This site on a bacterial toxin posed a problem of mixed chemistry: a binder had to cover a patch of aromatic and aliphatic side chains while getting along with the charged residues and loop backbone around it. The starting point was a helical minibinder of 63 residues. All structures and outcomes here came from computational prediction, and none was measured in a lab.

Target: MRVVKETFGFDWDEGNREKPRSHGLTPEETEEAFFDENKVAFADWKHSAKEQRITLLGKTKKGRLLNITYMIRAKKIRIITARPINRKEVALYEKAA

Starting binder: SAAEERSLRIYQIILDAILVAILSEKQVARILGYSWEEVKGNPRKYREVKRMVREAKRLYKAR

Folding the sequences together gives this model.
Amino acid sequence: MRVVKETFGFDWDEGNREKPRSHGLTPEETEEAFFDENKVAFADWKHSAKEQRITLLGKTKKGRLLNITYMIRAKKIRIITARPINRKEVALYEKAA
Amino acid sequence: SAAEERSLRIYQIILDAILVAILSEKQVARILGYSWEEVKGNPRKYREVKRMVREAKRLYKAR
Repeated sequence: MRVVKETFGFDWDEGNREKPRSHGLTPEETEEAFFDENKVAFADWKHSAKEQRITLLGKTKKGRLLNITYMIRAKKIRIITARPINRKEVALYEKAA
Repeated sequence: SAAEERSLRIYQIILDAILVAILSEKQVARILGYSWEEVKGNPRKYREVKRMVREAKRLYKAR
């Protein structure tokens, strides 16, 4: 396995730090969903934008299921939106688990 | 270190995203922080882009 230096991470700034808080989520809790071994990811095919957006369905350490839309730029994951999963999405998550 | 371990886990998440989104070499360059013009003019950067695509494809085949 190739040794990876400390260069990959999450990108938080004033533009996105507060977005999770509208749903009672901290940045740390939001990041937890990315490390769920049962997470489900799919591409957002809606746009032909230069930067592809990915949707993640993932579970936090406390068991909260989230829908997160993110992009990747300059070795960082940038969260665009984060919200609780809805009923239709629960089925997608459970089927993949 | 713990920071290096976390960075490696995030790298694996990014490789999975490349598979899911079927990202082009141009998009992978952007993930690495390069413009496409930089990559086309720099063989080392282009090899880095190609390596990342290959690693993502290996992850897919291992499934």

Every swap was made in the binder, and each candidate was built on the running best and compared with it.

## Candidate 1: Arg9His + Glu55Tyr

Arg9, in the binder's first helix, lay against target Phe35, while Glu55 in the fourth helix only grazed target Arg2. The pair ranked far worse. No reliable pose emerged, so the damage could not be traced to either swap.

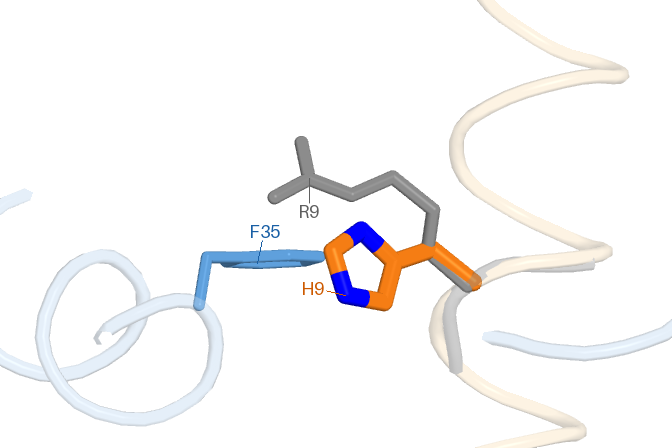
Arg9His beside target Phe35, with the old side chain gray, the new one orange and target residues blue. Each close-up shows one of several predicted models, with close polar atoms joined by dashes; the text follows the consensus of the predictions, so the two can differ.

## Candidate 2: Ala21Pro + Glu55Gln

Ala21 ended the first helix against target Gln52, and Glu55 was again at the fringe. This candidate was expected to be a much weaker binder, and its placement was uncertain. Proline lacks a backbone NH and may have distorted the helix end, though the swaps were not separated.

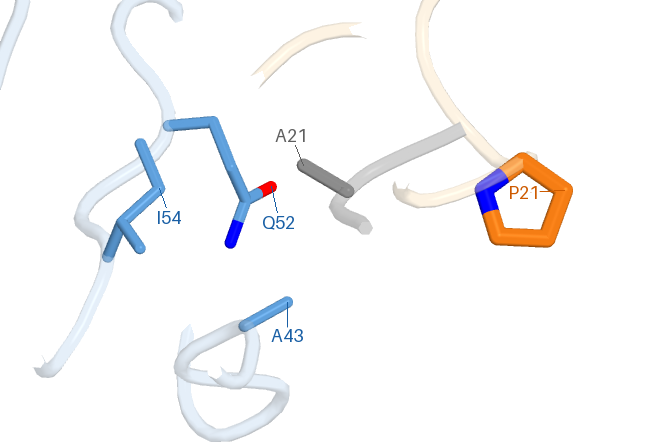
Ala21Pro, laid onto the earlier design's pose, near target Ala43, Gln52 and Ile54.

## Candidate 3: Ile10Ala

Ile10 reached from the first helix into a pocket of target Phe8, Gly9, Phe10, Phe35 and Ile77. With alanine the design ranked worse and had no dependable pose. A lone methyl group probably left too much of this greasy pocket empty.

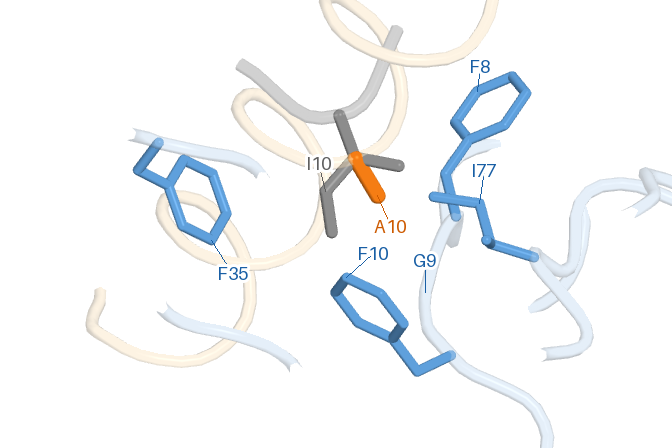
Ile10Ala among target Phe8, Gly9, Phe10, Phe35 and Ile77.

## Candidate 4: Glu4Ser

Glu4, in the binder's N-terminal loop, had no consistent partner. The serine version ranked better and became the running best. Ser4 brushed target Val4, while binder Arg30 stopped packing against target Lys50. These small changes explained little, although removing a negative charge near target Glu6 may have helped.

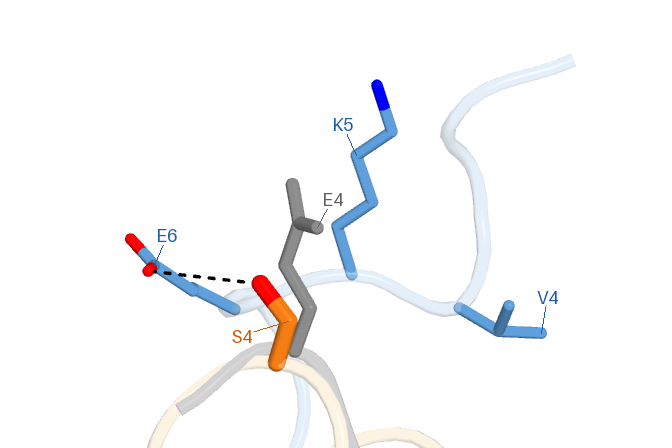
Glu4Ser beside target Val4, Lys5 and Glu6.

## Candidate 5: Tyr11Arg

Tyr11, in the first helix, rested against target Phe8. Arginine here was expected to give a much weaker binder. It still touched Phe8, so the contacts did not account for the drop; the aromatic ring may have been the better partner in this setting.

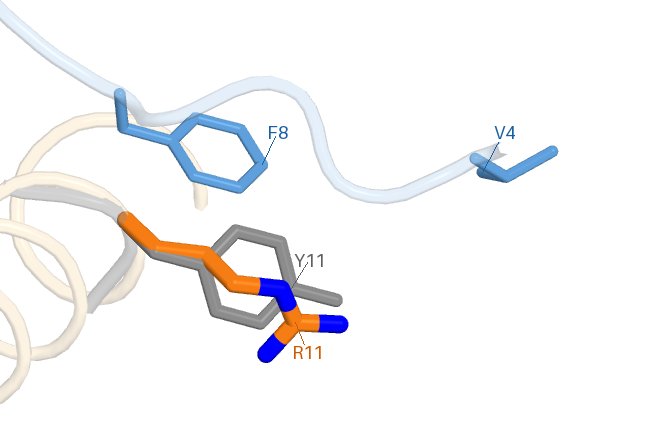
Tyr11Arg near target Val4 and Phe8.

## Candidate 6: Arg9Glu + Ile10Val

Arg9 lay on target Phe35, and Ile10 filled the adjoining aromatic pocket. Together the swaps ranked far worse. Glu9 still touched Phe35, but Val10 no longer reached it. Both the shorter side chain and a new negative charge near target Glu37 were plausible causes.

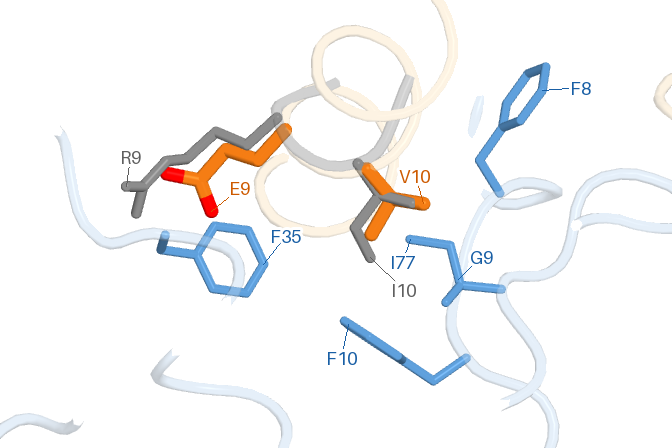
Ile10Val and Arg9Glu with target Phe8, Gly9, Phe10, Phe35 and Ile77.

## Candidate 7: Ser7Leu + Arg30Ser

Ser7 in the first helix hydrogen-bonded to the backbone of target Phe8, and Arg30 in the second to the backbone of target Lys50. A weaker binder was expected from this pair. Both bonds vanished, though Ser30 kept the main-chain bond to target Ala74. Binder Arg9 gained a bond to the target's Phe35 backbone, while binder Ile10 lost target Ile77. Leucine cannot replace a hydroxyl and serine lacks arginine's reach, so either swap could have hurt.

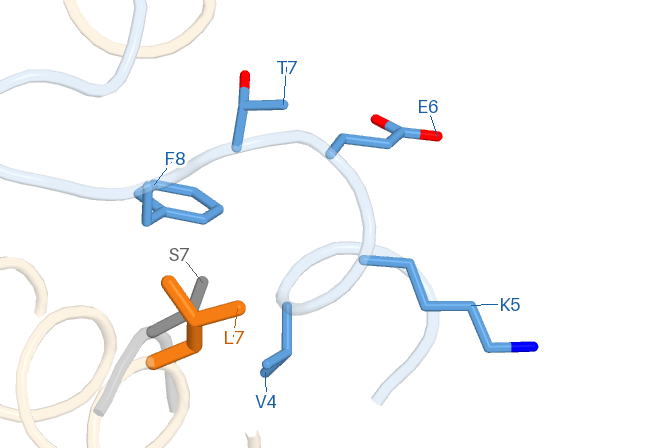
Ser7Leu beside the target loop from Val4 to Phe8.

## Candidate 8: Val20Asp

Val20, late in the first helix, sat on target strand residues Ala41 and Phe42. Aspartate ranked far worse, with no trustworthy pose. The likely cost was stripping water from a carboxylate to place it on a nonpolar surface.

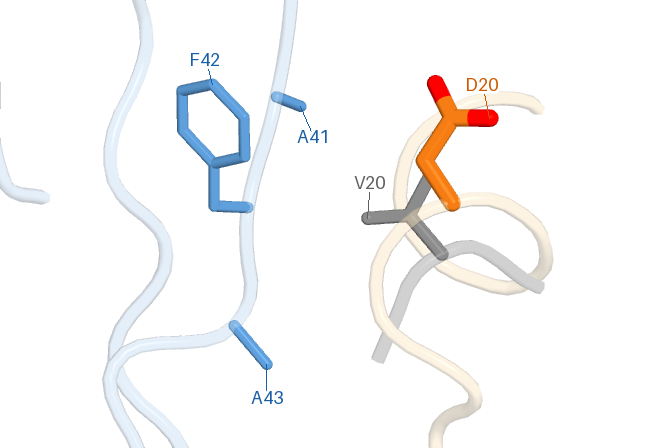
Val20Asp against target Ala41, Phe42 and Ala43.

## Candidate 9: Ala17Ser

Ala17 faced target Ile54 from the first helix. The design with serine was expected to be a weaker binder. Ser17 kept that contact and even added a hydrogen bond to target Tyr70. The bond apparently did not repay burying a hydroxyl, and serine also favors helices less than alanine does.

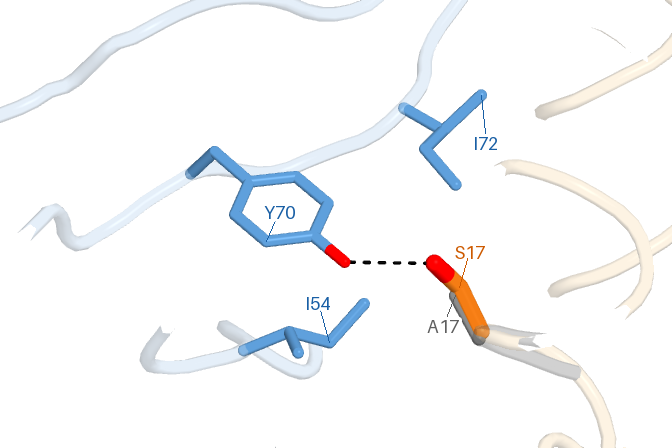
Ala17Ser near target Ile54, Tyr70 and Ile72.

## Candidate 10: Gly33Phe

Gly33, in the loop after the second helix, lightly touched target Ala74. This swap ranked far worse. Phe33 found no lasting partner, while binder Leu32 and Tyr34 came against target Lys75 and Ala74, respectively. The loop seemed to have shifted, perhaps because it needed backbone angles that glycine adopts most easily.

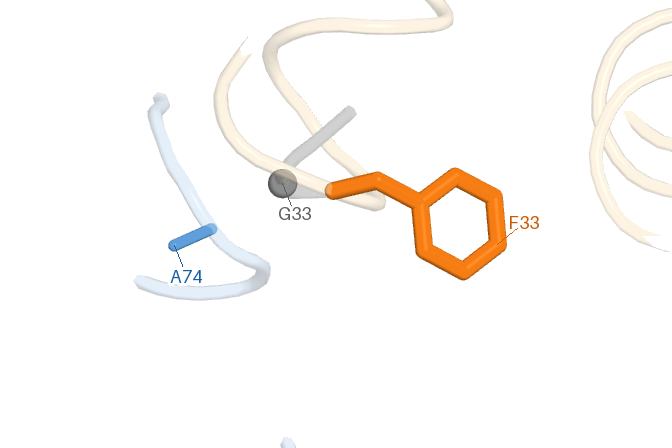
Gly33Phe next to target Ala74.

## Candidate 11: Ala3Glu + Leu23Met

Ala3 in the N-terminal loop had no regular contact, and Leu23, in the loop after the first helix, leaned on target Gln52. The result was expected to be a much stronger binder, and both swaps joined the running best. Met23 still met Gln52 and Glu3 had no stable partner, which left the gain unexplained and credited to neither swap alone.

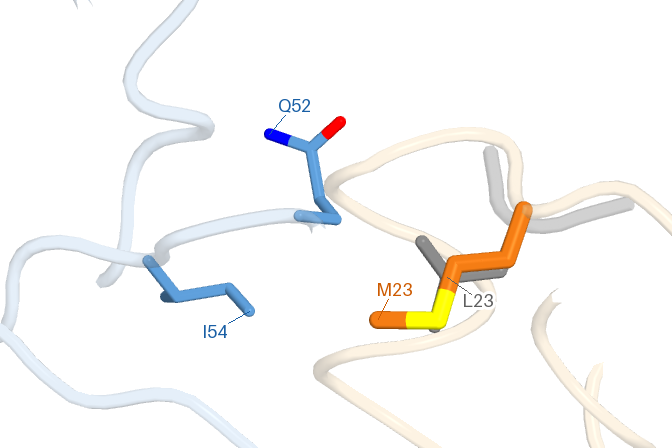
Leu23Met near target Gln52 and Ile54.

## Candidate 12: Arg6Phe + Ile13Tyr

In the first helix, Arg6 formed a salt bridge with target Glu31 and lay on target Phe35, while Ile13 nestled against target Phe34 and Phe35. The double aromatic swap ranked far worse and could not be placed with confidence. Phenylalanine could not make the salt bridge, and tyrosine may have been too bulky for the space.

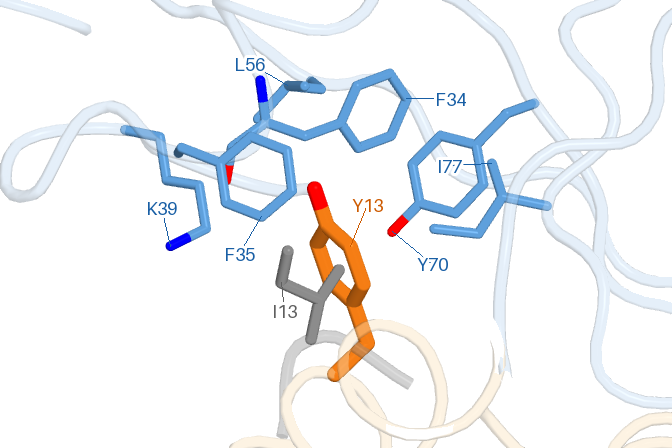
Ile13Tyr, laid onto the earlier design's pose, with target residues including Phe34, Phe35 and Tyr70.

## Candidate 13: Tyr11Arg + Ala17Gly + Leu59Tyr

Tyr11 touched target Phe8, Ala17 touched target Ile54, and Leu59 in the fourth helix had no steady contact. The expectation was a far weaker binder. Arg11 stayed on Phe8, Tyr59 made no lasting contact, and binder Ile14 picked up target Ile77. Gly17 only skimmed target Ile54 and Tyr70. Losing its methyl may have mattered, but Tyr11Arg had already fared badly alone.

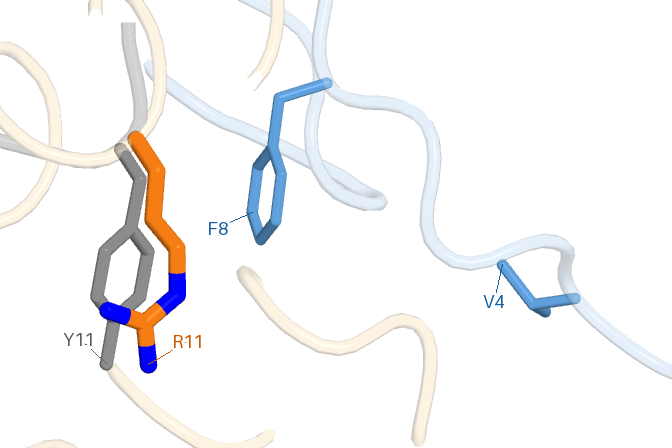
Tyr11Arg with target Val4 and Phe8.

## Candidate 14: Ala2Leu + Ala17Gly

Ala2, near the binder's N-terminus, had no settled partner, and Ala17 sat against target Ile54. Far worse was how this pair ranked, and no clear pose was found. Glycine could have both left a gap and loosened the helix, though it was never tested alone.

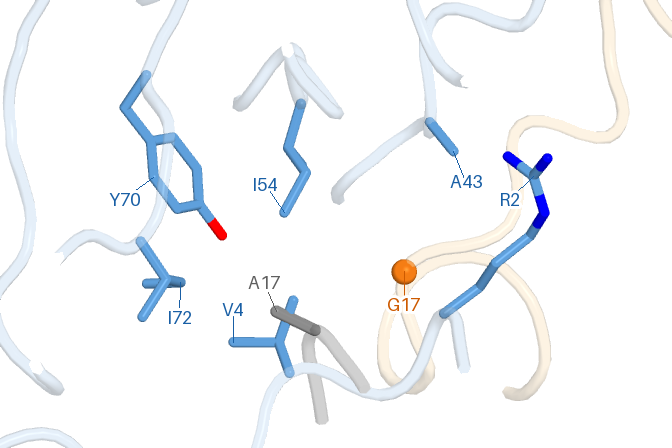
Ala17Gly with target residues including Ala43, Ile54, Tyr70 and Ile72.

## Candidate 15: Tyr11Arg + Ile31Val + Lys61Arg

Tyr11 lay on target Phe8. Ile31, in the second helix, packed against target Ile72 and made main-chain hydrogen bonds with target Ala74 and Lys75. Lys61 in the fourth helix had no consistent contact. The trio ranked better and was carried forward as the running best.

Arg11 and Val31 kept their predecessors' contacts, and Arg61 gained none. Elsewhere, binder Ala2 formed a main-chain bond with target Lys5, and binder Glu3 packed on that lysine and bonded to the backbone of target Thr7. Meanwhile binder Ile14 left target Phe8, and binder Met23 left target Gln52. The newly engaged N-terminus may have supplied the gain. Since Tyr11Arg had appeared in two much poorer candidates, its effect probably depended on context, or the other swaps outweighed it.

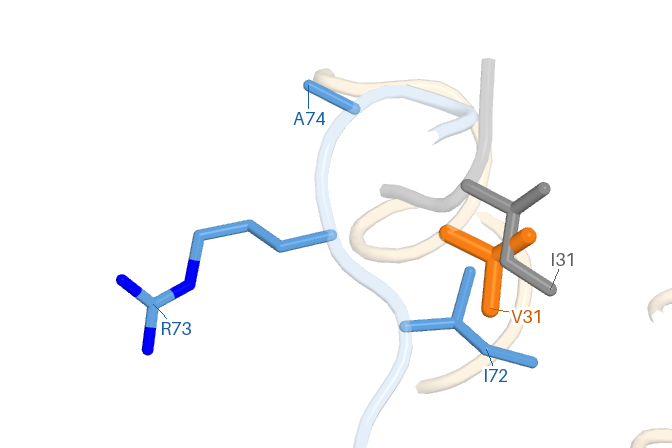
Ile31Val beside target Ile72, Arg73 and Ala74.

## Candidate 16: Ile22Phe

Ile22, in the loop after the first helix, had no regular target contact. The candidate ranked about the same, so the running best stayed. Phe22 did reach target Trp45, but this aromatic contact at the edge of the site seemed to add little.

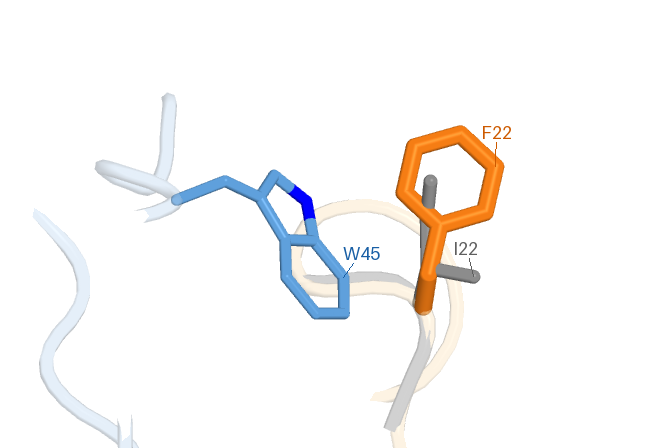
Ile22Phe next to target Trp45.

## Candidate 17: Ile14Val + Arg30Tyr

Ile14, in the first helix, touched target Ile72, Lys75 and Ile77. Arg30 packed on target Lys50 and bonded to its backbone. These swaps were expected to make a weaker binder. Val14 kept Ile72 and met target Phe8, but lost Lys75 and Ile77. Tyr30 kept the packing and the main-chain bond to target Ala74 while losing the bond to Lys50. Binder Met23 regained target Gln52, but binder Ala2 and Glu3 lost contacts with the target loop, so several losses could have contributed.

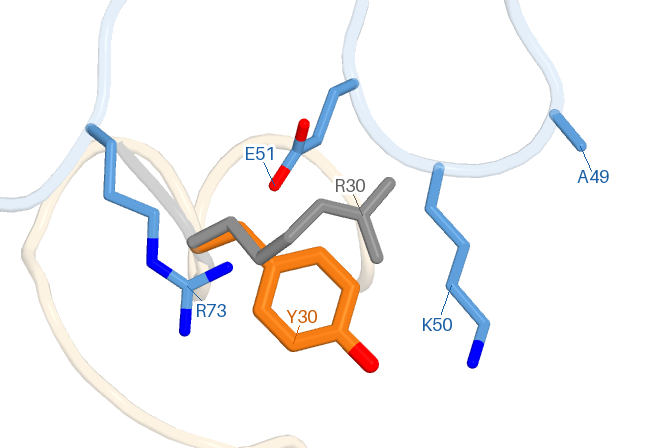
Arg30Tyr near target Ala49, Lys50, Glu51 and Arg73.

## Candidate 18: Ser1Gln + Ala2Thr

At the binder's N-terminus, Ser1 grazed target Val3 and Lys5, and Ala2 shared a main-chain bond with Lys5. This version ranked far worse. Neither new residue held a contact, and binder Glu3 came away from target Lys5 and Thr7, although binder Ile14 and Met23 regained target Phe8 and Gln52. Larger side chains may have kept the tail from lying along the target loop.

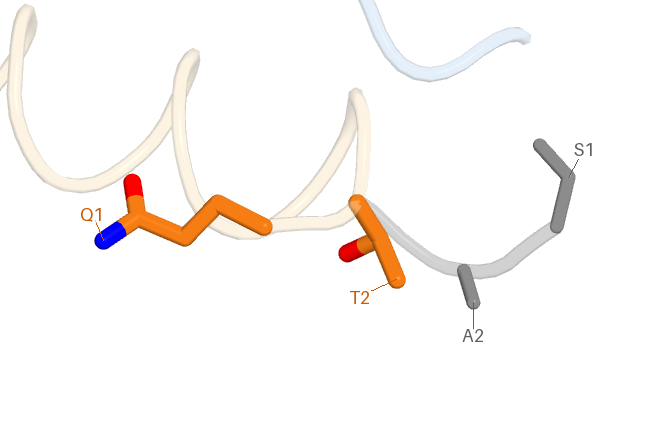
Ala2Thr and Ser1Gln, with the old binder laid onto the new pose and no target residue close enough to be drawn.

## What the predictions favored

The overall best was candidate 15, carrying Ala3Glu + Glu4Ser + Tyr11Arg + Leu23Met + Ile31Val + Lys61Arg. It ranked far better than the start, with a confidently predicted interface.

Final binder: SAESERSLRIRQIILDAILVAIMSEKQVARVLGYSWEEVKGNPRKYREVKRMVREAKRLYRAR

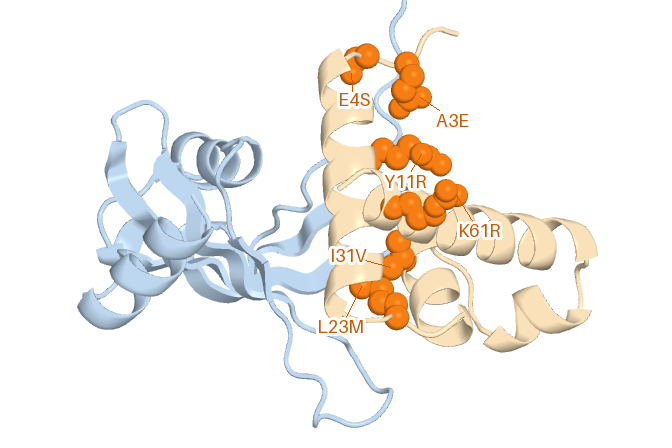
The whole final complex, with the target pale blue, the binder pale orange and side chains that differ from the start as orange spheres.

The predictions favored a well-fitted nonpolar face on the binder's first helix: Ile10 in the pocket around target Phe8, Phe10 and Phe35, Ile13 on target Phe34 and Phe35, Ile14 on target Ile72 and Ile77, Ala17 on target Ile54, and Val20 on target Ala41 and Phe42. Single swaps supported positions 10, 17 and 20 directly, while evidence for 13 and 14 came from combinations.

Around that face, the preferred design had specific polar partners, though these were never changed singly. Binder Arg6 and Arg9 formed salt bridges with target Glu31 and Glu37, and binder Ser7 and Arg30 bonded to target backbone. The main chain of binder Arg30 and Val31 paired with the target's Ala74 and Lys75 loop. A binder tail with small residues at positions 1, 2 and 4, plus Glu3, lay along the target loop around Lys5.

The changes to avoid, by these predictions, were shrinking binder Ile10, putting polar or charged groups at positions 17 or 20, replacing Gly33 with a bulky residue and enlarging the first two residues. Arginine at binder position 11 called for caution, since it ranked well in only one combination.